A binder for a surface of short strands and loops must cover exposed hydrophobic side chains while accommodating the charged and polar groups between them. The target here, a CBS domain-containing protein from Lacimicrobium, posed this problem to a nanobody. None of these binders was made or assayed; all structures and binding effects were computed.

Target sequence: MLVKDMKLHLAVHYVNGSDNTQTARALMRRHRIGALLVVDSEKSPTGIITSHDLLEVDDFVCTPVSLHASSPLITVTPDDSIRRVSELMMKQHCHHLVVVSGSEVTGMLSSLDIVNFYLQAYSTE

Starting nanobody: QVKLQESGGGLVQPGESLTLSCAVSVRISNFLLLGWYRQAPGKQREMVASIFMKTDLNYLDSVKGRFTVSRDNTKNTVKLQMNSLKPEDTAIYYCNAGRFPGGRFVKYWGQGTQVTVSS

Structure prediction before any mutation:
């Protein structure tokens, strides 16, 4: 079973590493998502910040995203197996990865997306 | 190899317009980042305009409302329409593009085109 066999939400939301974590939290709440792509001032993707990362934040207004974002960015492709992606998440202690197809960011993959996929795959329709 | 070639620079009077064009040697539809930077003598290079994730347009504050970035996926070109040019817009303008050609983000740069706005 491959990443391309999953129905992924293709909207990838982002923040700048210099944005404060209040901005990141607000975007996560507004879009009901647990992770954002992080970019630098030149729009180069540098990492991911998650709602779990925000648990470390004491002052959301004064704390930049770059202080708590994971780096370097970990990517997978639509041709990667779901098993390999799951093993990568476990090894890296992360719940979100960026999906890159060709040279394009095409989505963000969460551990919940994997759970939902297996639940649908075991359906007796 | 990805190659970027700028054109359309030149000498203009204040208040005039220029259109910069960047020809890209490969398909641009899959690029995460397409845009323009500029560098004046003795200054740091700065982002002027970008297209991020196909539709997110970003502009330097001093050029908002005057400059428009666009792309043509069929011609593999990125354009910068520069209106109401001012002497402070004088710089070398560089086309910039970014993508993941092997799972790593790589940025590509053109050689630059000079824009001079007479004082």
């Amino acid at each position: 079973m491959l990443v391309k066999d999953m129905k992924l939400h293709l909207a990838v939301h982002y923040v700048n590493g210099s944005d404060n974590t209040q901005t990141a939290r607000a975007l996560m709440r507004r879009h009901r998502i647990g992770a954002l792509l992080v970019v630098d001032s030149e729009k180069s993707p540098t990492g991911i910040i998650t709602s779990h990362d925000l648990l470390e934040v004491d002052d959301f207004v004064c704390t930049p995203v770059s202080l708590h974002a994971s780096s370097p960015l970990i990517t997978v492709t639509p041709d990667d197996s779901i098993r390999r992606v799951s093993e990568l998440m476990m090894k890296q202690h992360c719940h979100h990865l960026v999906v890159v197809s060709g040279s394009e960011v095409t989505g963000m993959l969460s551990s919940l997306d994997i759970v939902n996929f297996y639940l649908q795959a075991y359906s007796t329709e | 190899q990805v190659k970027l070639q700028e054109s359309g620079g030149g000498l203009v009077q204040p208040g005039e317009s220029l259109t910069l064009s960047c020809a890209v040697s490969v398909r641009i539809s899959n690029f995460l980042l397409l845009g323009w930077y500029r560098q004046a003598p003795g200054k740091q290079r700065e982002m002027v305009a970008s297209i991020f994730m196909k539709t997110d347009l970003n502009y330097l504050d001093s050029v908002k409302g005057r400059f428009t970035v666009s792309r043509d996926n069929t011609k593999n070109t990125v354009k910068l329409q520069m209106n109401s040019l001012k002497p402070e817009d004088t710089a070398i303008y560089y086309c910039n593009a970014g993508r993941f050609p092997g799972g790593r983000f790589v940025k590509y740069w053109g050689q630059g085109t000079q824009v001079t706005v007479s004082s």

Residues are numbered sequentially along each chain, not by an antibody convention. Each variant was built from, and compared with, the best design so far, called the parent sequence.

The first mutation was Phe52Trp, in the binder's CDR2, where the phenyl ring lay against target Tyr14, Val39 and Lys43. The variant showed reduced predicted binding and was discarded. It could not be placed reliably on the target, perhaps because the larger indole did not fit among those side chains.

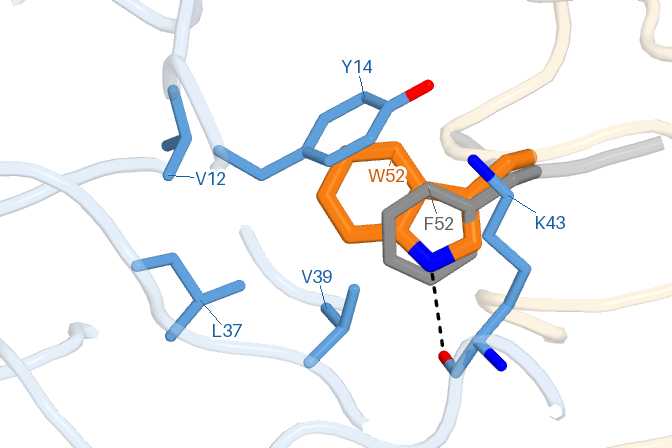
Phe52Trp near target Tyr14, Val39 and Lys43, with the old side chain gray, the new one orange and target residues blue. Only one of the repeated predictions is pictured each time, with dashes for its possible hydrogen bonds; only those that persist from model to model count as bonds in the text.

Ser29Thr and Phe100Ile were made together. In CDR1, Ser29 only grazed target Glu104; in CDR3, Phe100 rested on target Pro45, Leu73, Val100, Ser103 and Val105 and formed a backbone hydrogen bond with Ser103. The predicted verdict was destabilizing, and the parent stayed. No dependable binding geometry emerged. Isoleucine may cover this hydrophobic patch less well than a flat ring, although the two mutations were not separated.

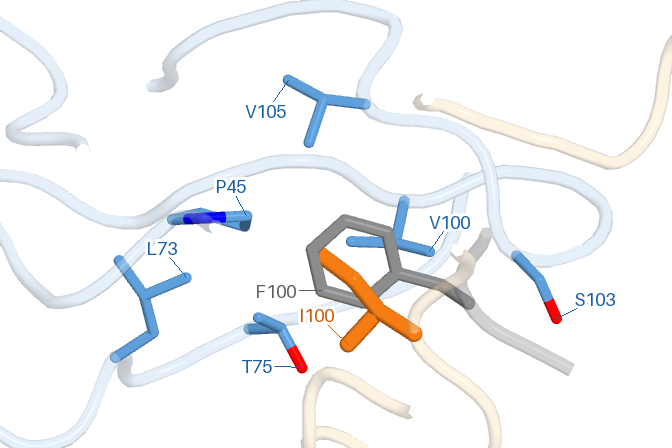
Phe100Ile near target Pro45, Leu73, Val100 and Val105.

Phe105Trp and Lys107Arg both altered CDR3. Phe105 lay on target Ser44 and Pro45, while Lys107 formed a salt bridge with Glu42 and hydrogen bonds to its backbone and to Ser44. This pair tended to improve modelled binding and entered the parent sequence. Trp105 kept the packing and added a hydrogen bond to Ser44; Arg107 kept the hydrogen bonds but lost the salt bridge. An indole can both pack and donate a hydrogen bond, which plausibly suited adjacent proline and serine residues.

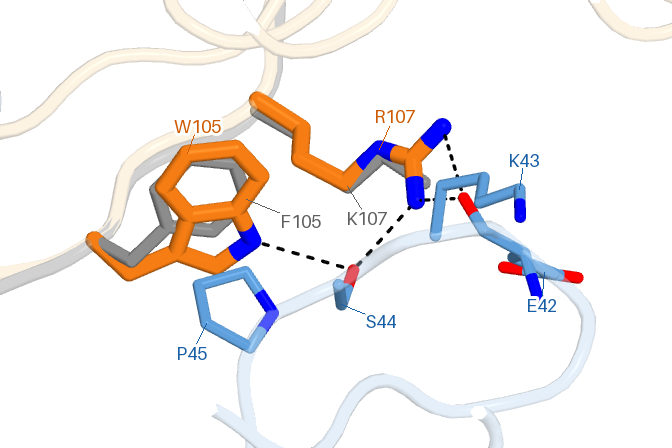
Phe105Trp and Lys107Arg beside target Glu42, Ser44 and Pro45.

Asn58Gln lengthened a CDR2 side chain that touched target Lys43. With this mutation, the complex was expected to be far less stable, and the parent was kept. The variant's position on the target was uncertain, and the original contact does little to explain so large a penalty for one methylene group.

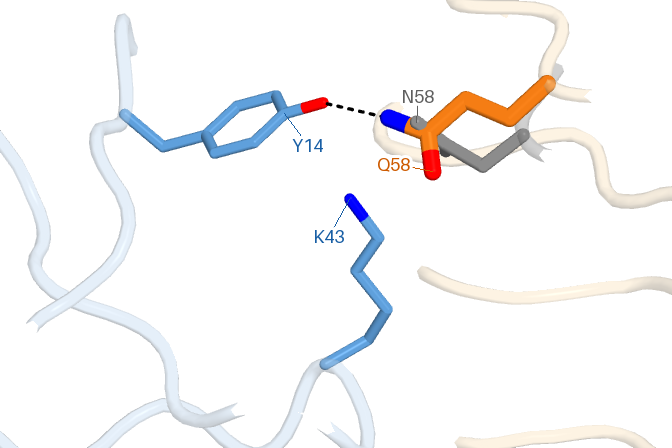
Asn58Gln near target Tyr14 and Lys43.

Asn30Arg was combined with Met53Leu. Binder Asn30 brushed target Ser103 and Glu104, and Met53 lay against Val12 and Tyr14. Judged against the parent, the pair conferred greatly diminished predicted binding and was dropped. Arg30 made only glancing contact with Gly102, Ser103 and Glu104, and Leu53 kept methionine's partners. These similar contacts neither explain the loss nor assign it to either mutation.

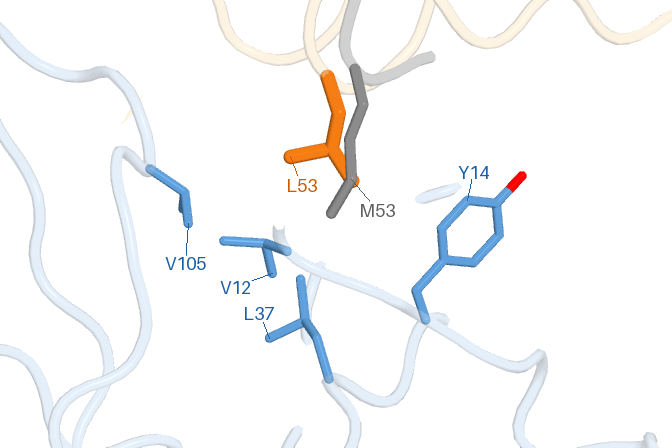
Met53Leu near target Val12, Tyr14 and Leu37.

Met53Arg and Arg107Asp changed the binder's charge at two sites. Met53 touched target Val12 and Tyr14, and Arg107 hydrogen-bonded to Ser44 and the Glu42 backbone. The variant showed sharply reduced predicted binding and was set aside. It had no well-defined bound arrangement. Either mutation could have been responsible: arginine brought charge to a largely nonpolar contact, while aspartate removed a hydrogen-bond donor and put negative charge near Glu42.

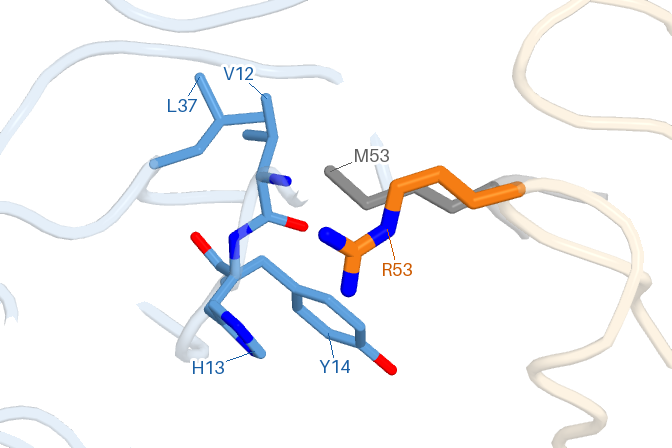
Met53Arg, with the variant laid onto the parent's pose, near target Val12, Tyr14 and Leu37.

Arg99Leu and Phe100His replaced neighbors in CDR3. Arg99 leaned on target Ser103, and Phe100 covered the patch around Pro45, Val100 and Val105. The computed verdict was strongly destabilizing, leaving the parent in place. Again no trustworthy complex was obtained. Histidine is smaller and more polar than phenylalanine and probably suited the patch poorly, but the loss of Arg99 may also have mattered.

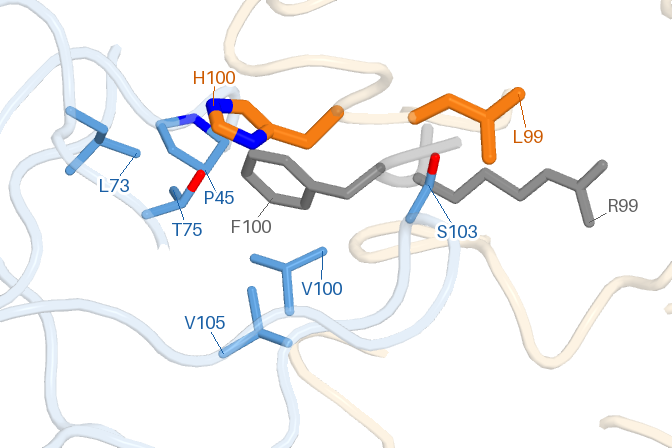
Arg99Leu and Phe100His near target Pro45, Val100, Ser103 and Val105.

Consider next Phe31Trp with Gly103Arg. Phe31, in CDR1, had no persistent target contact, and Gly103, in CDR3, formed a backbone hydrogen bond to target Thr75. Together the mutations improved predicted binding, and both were carried forward. Trp31 now lay on target Ser103. Binder Arg103 kept the backbone bond, packed against Thr77 and formed a salt bridge with Asp80, although it also approached the like-charged Arg84. Meanwhile binder Leu32 gained a backbone hydrogen bond with target Ser103, and Phe100 lost its contacts with that residue. Both larger side chains reached unused surface, so either could have contributed.

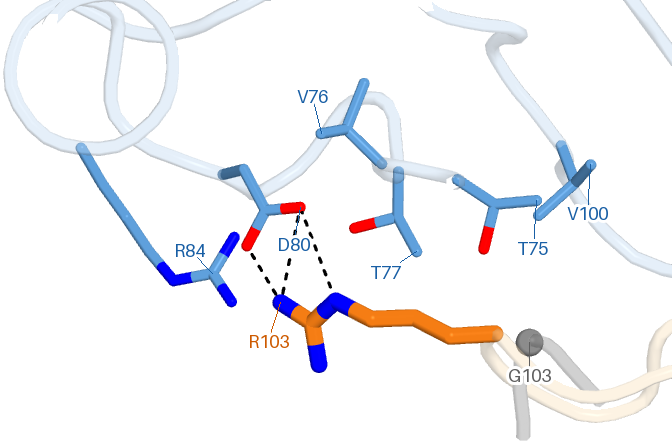
Gly103Arg near target Thr75, Thr77, Asp80 and Arg84.

Phe52Ser removed the binder ring that lay on target Tyr14, Val39 and Lys43. The resulting complex was predicted to be much less stable, and Phe52 was retained. Serine touched only Lys43. New contacts elsewhere, from binder Asn30 to Ser103, Met53 to Leu37 and Asn58 to Lys43, evidently did not compensate. Since tryptophan had also fared worse, the site seemed to favor a hydrophobic group of about phenylalanine's size.

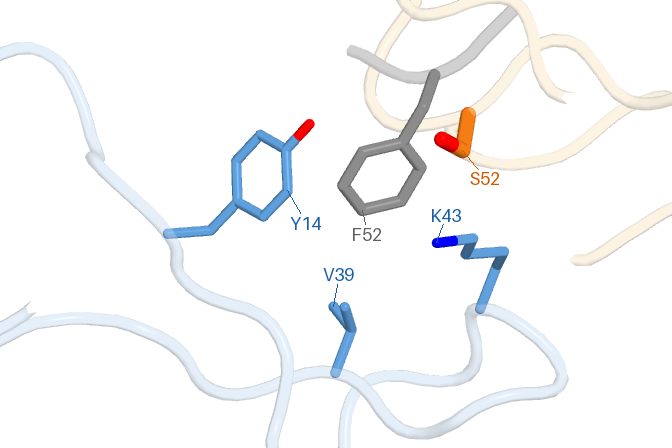
Phe52Ser near target Tyr14, Val39 and Lys43.

Asn30Gln was paired with the reversion Arg103Gly. Asn30 lay against target Glu104, while Arg103 engaged Thr75, Thr77 and Asp80. Relative to the parent, this variant had markedly diminished predicted binding and was not kept. Gln30 still touched Glu104, but Gly103 preserved only the backbone bond to Thr75. Binder Phe100 also lost contact with target Val105, while Asn58 gained one with Lys43. The result was consistent with a useful salt bridge to Asp80, though Gln30 could have shared in the loss.

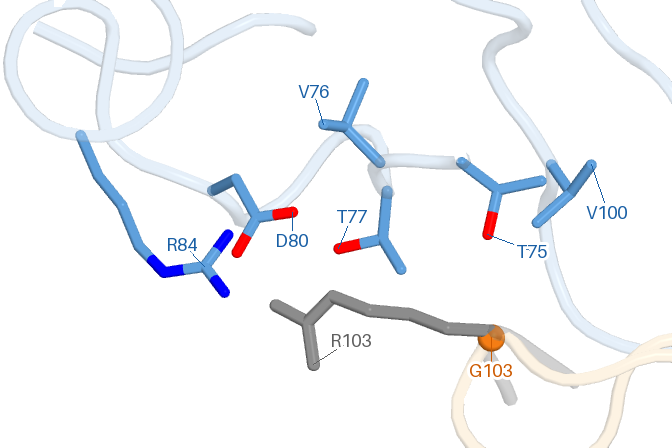
Arg103Gly near target Thr75, Thr77 and Asp80.

Leu33His altered a CDR1 residue that rested on target Lys43. The variant showed reduced binding in the prediction, so leucine stayed. Histidine still touched Lys43, as now did binder Met47 and Asn58, and Arg107 packed against Glu42. The contacts give no clear cause, but an aliphatic group may suit lysine's hydrocarbon stem better than a polar ring does.

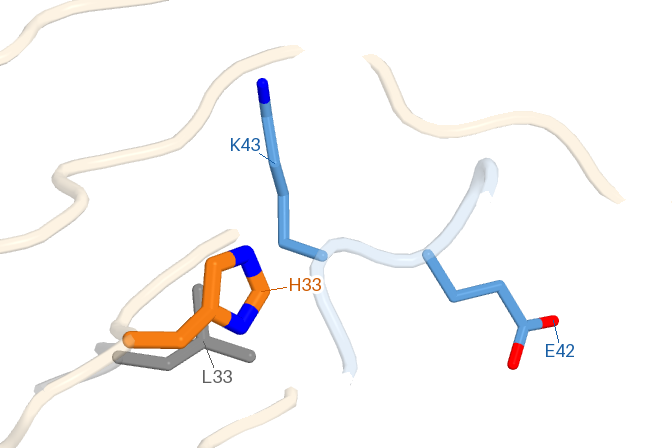
Leu33His beside target Glu42 and Lys43.

Asn30Thr placed a branched side chain where the binder's asparagine met target Glu104. The predicted verdict was essentially neutral, and the parent was unchanged. Thr30 kept the contact and formed a backbone hydrogen bond with Glu104, without evident benefit. The position apparently accepted either small polar residue; the longer arginine and glutamine had appeared only alongside other mutations.

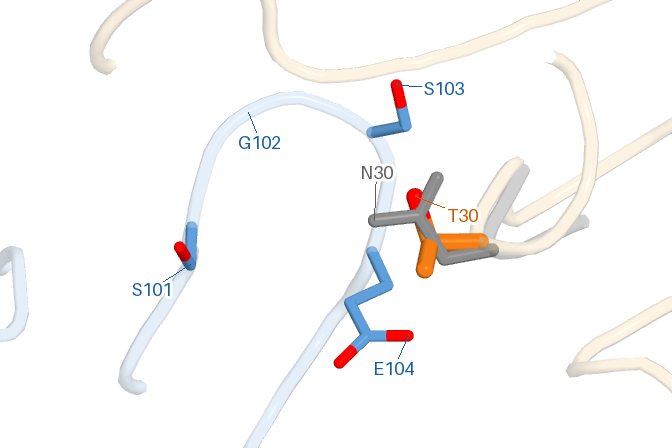
Asn30Thr beside target Ser103 and Glu104.

Pro101Glu replaced a CDR3 proline that scarcely reached target Gly102. This mutation tended to leave modelled binding alone and was not adopted. Glu101 had no lasting target contact, which may explain why its charge was tolerated. Elsewhere, binder Arg45 formed a salt bridge with Glu42, the Asn30 backbone bonded to Ser103, and Asn58 touched Lys43, with no apparent net gain.

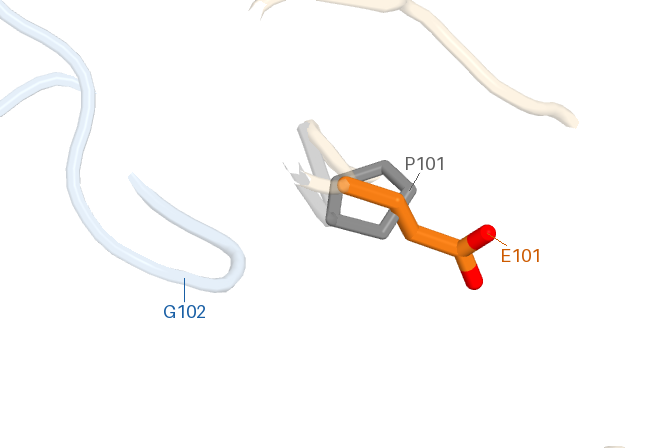
Pro101Glu near target Gly102.

Pro101Val put a branched hydrophobic residue at the same position, on the fringe of target Gly102. Once the binder acquired it, the complex was expected to be more stable, and this variant became the parent sequence. Val101 itself made no consistent target contact, but its neighbor Phe100 regained the backbone hydrogen bond with target Ser103. The benefit was therefore probably indirect. Because glutamate had not helped, removing proline was not sufficient; valine's preference for an extended backbone may have positioned the loop.

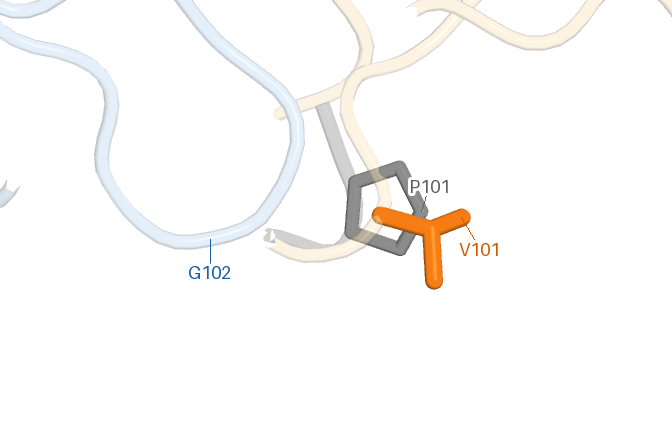
Pro101Val near target Gly102.

Arg107Lys restored the original residue where the binder's arginine hydrogen-bonded to target Ser44 and the Glu42 backbone. Judged against the parent, it conferred no appreciable change in predicted binding, and arginine remained. Lysine made the same hydrogen bonds and recovered the Glu42 salt bridge. The two cations thus seemed interchangeable, suggesting that Trp105 had supplied the earlier gain from Phe105Trp with Lys107Arg.

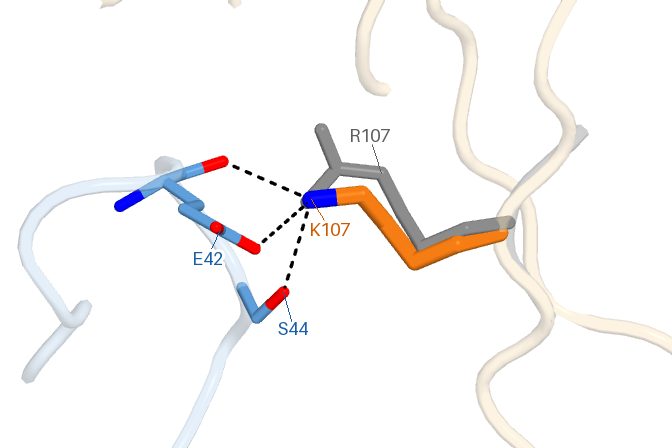
Arg107Lys beside target Glu42 and Ser44.

The best design overall carried Phe31Trp, Pro101Val, Gly103Arg, Phe105Trp and Lys107Arg. It was predicted to bind far better than the starting nanobody, and its interface was modelled with confidence.

Final sequence: QVKLQESGGGLVQPGESLTLSCAVSVRISNWLLLGWYRQAPGKQREMVASIFMKTDLNYLDSVKGRFTVSRDNTKNTVKLQMNSLKPEDTAIYYCNAGRFVGRRWVRYWGQGTQVTVSS

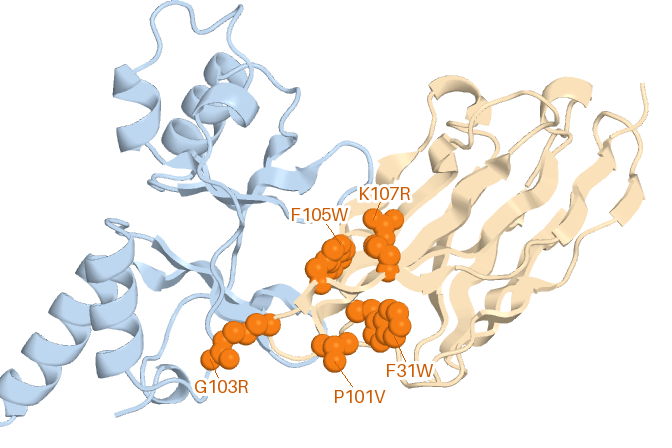
The final complex, with the target pale blue, the binder pale orange and side chains that differ from the start as orange spheres.

For this target, the predictions favored two phenylalanine anchors in the binder: Phe52 on target Tyr14, Val39 and Lys43, and Phe100 on Pro45, Val100 and Val105. Around them, they favored tryptophan at binder position 105 to pack and hydrogen-bond at target Ser44 and Pro45, either lysine or arginine at 107 near Glu42, and leucine at 33 against Lys43. Binder Arg103, reaching Asp80, and Trp31, on Ser103, were favored as a pair. Valine was preferred at 101, possibly because it supported backbone bonding to target Ser103, while asparagine or threonine served at 30. Binder Lys54 paired with Glu104 and Asp56 with Tyr14, but neither was varied.

The predictions disfavored tryptophan or serine at binder position 52, histidine at 33 and glutamine at 58. With less certainty, because the mutations came in pairs, they also argued against replacing Phe100 or Met53, lengthening residue 30 or placing an acid at 107.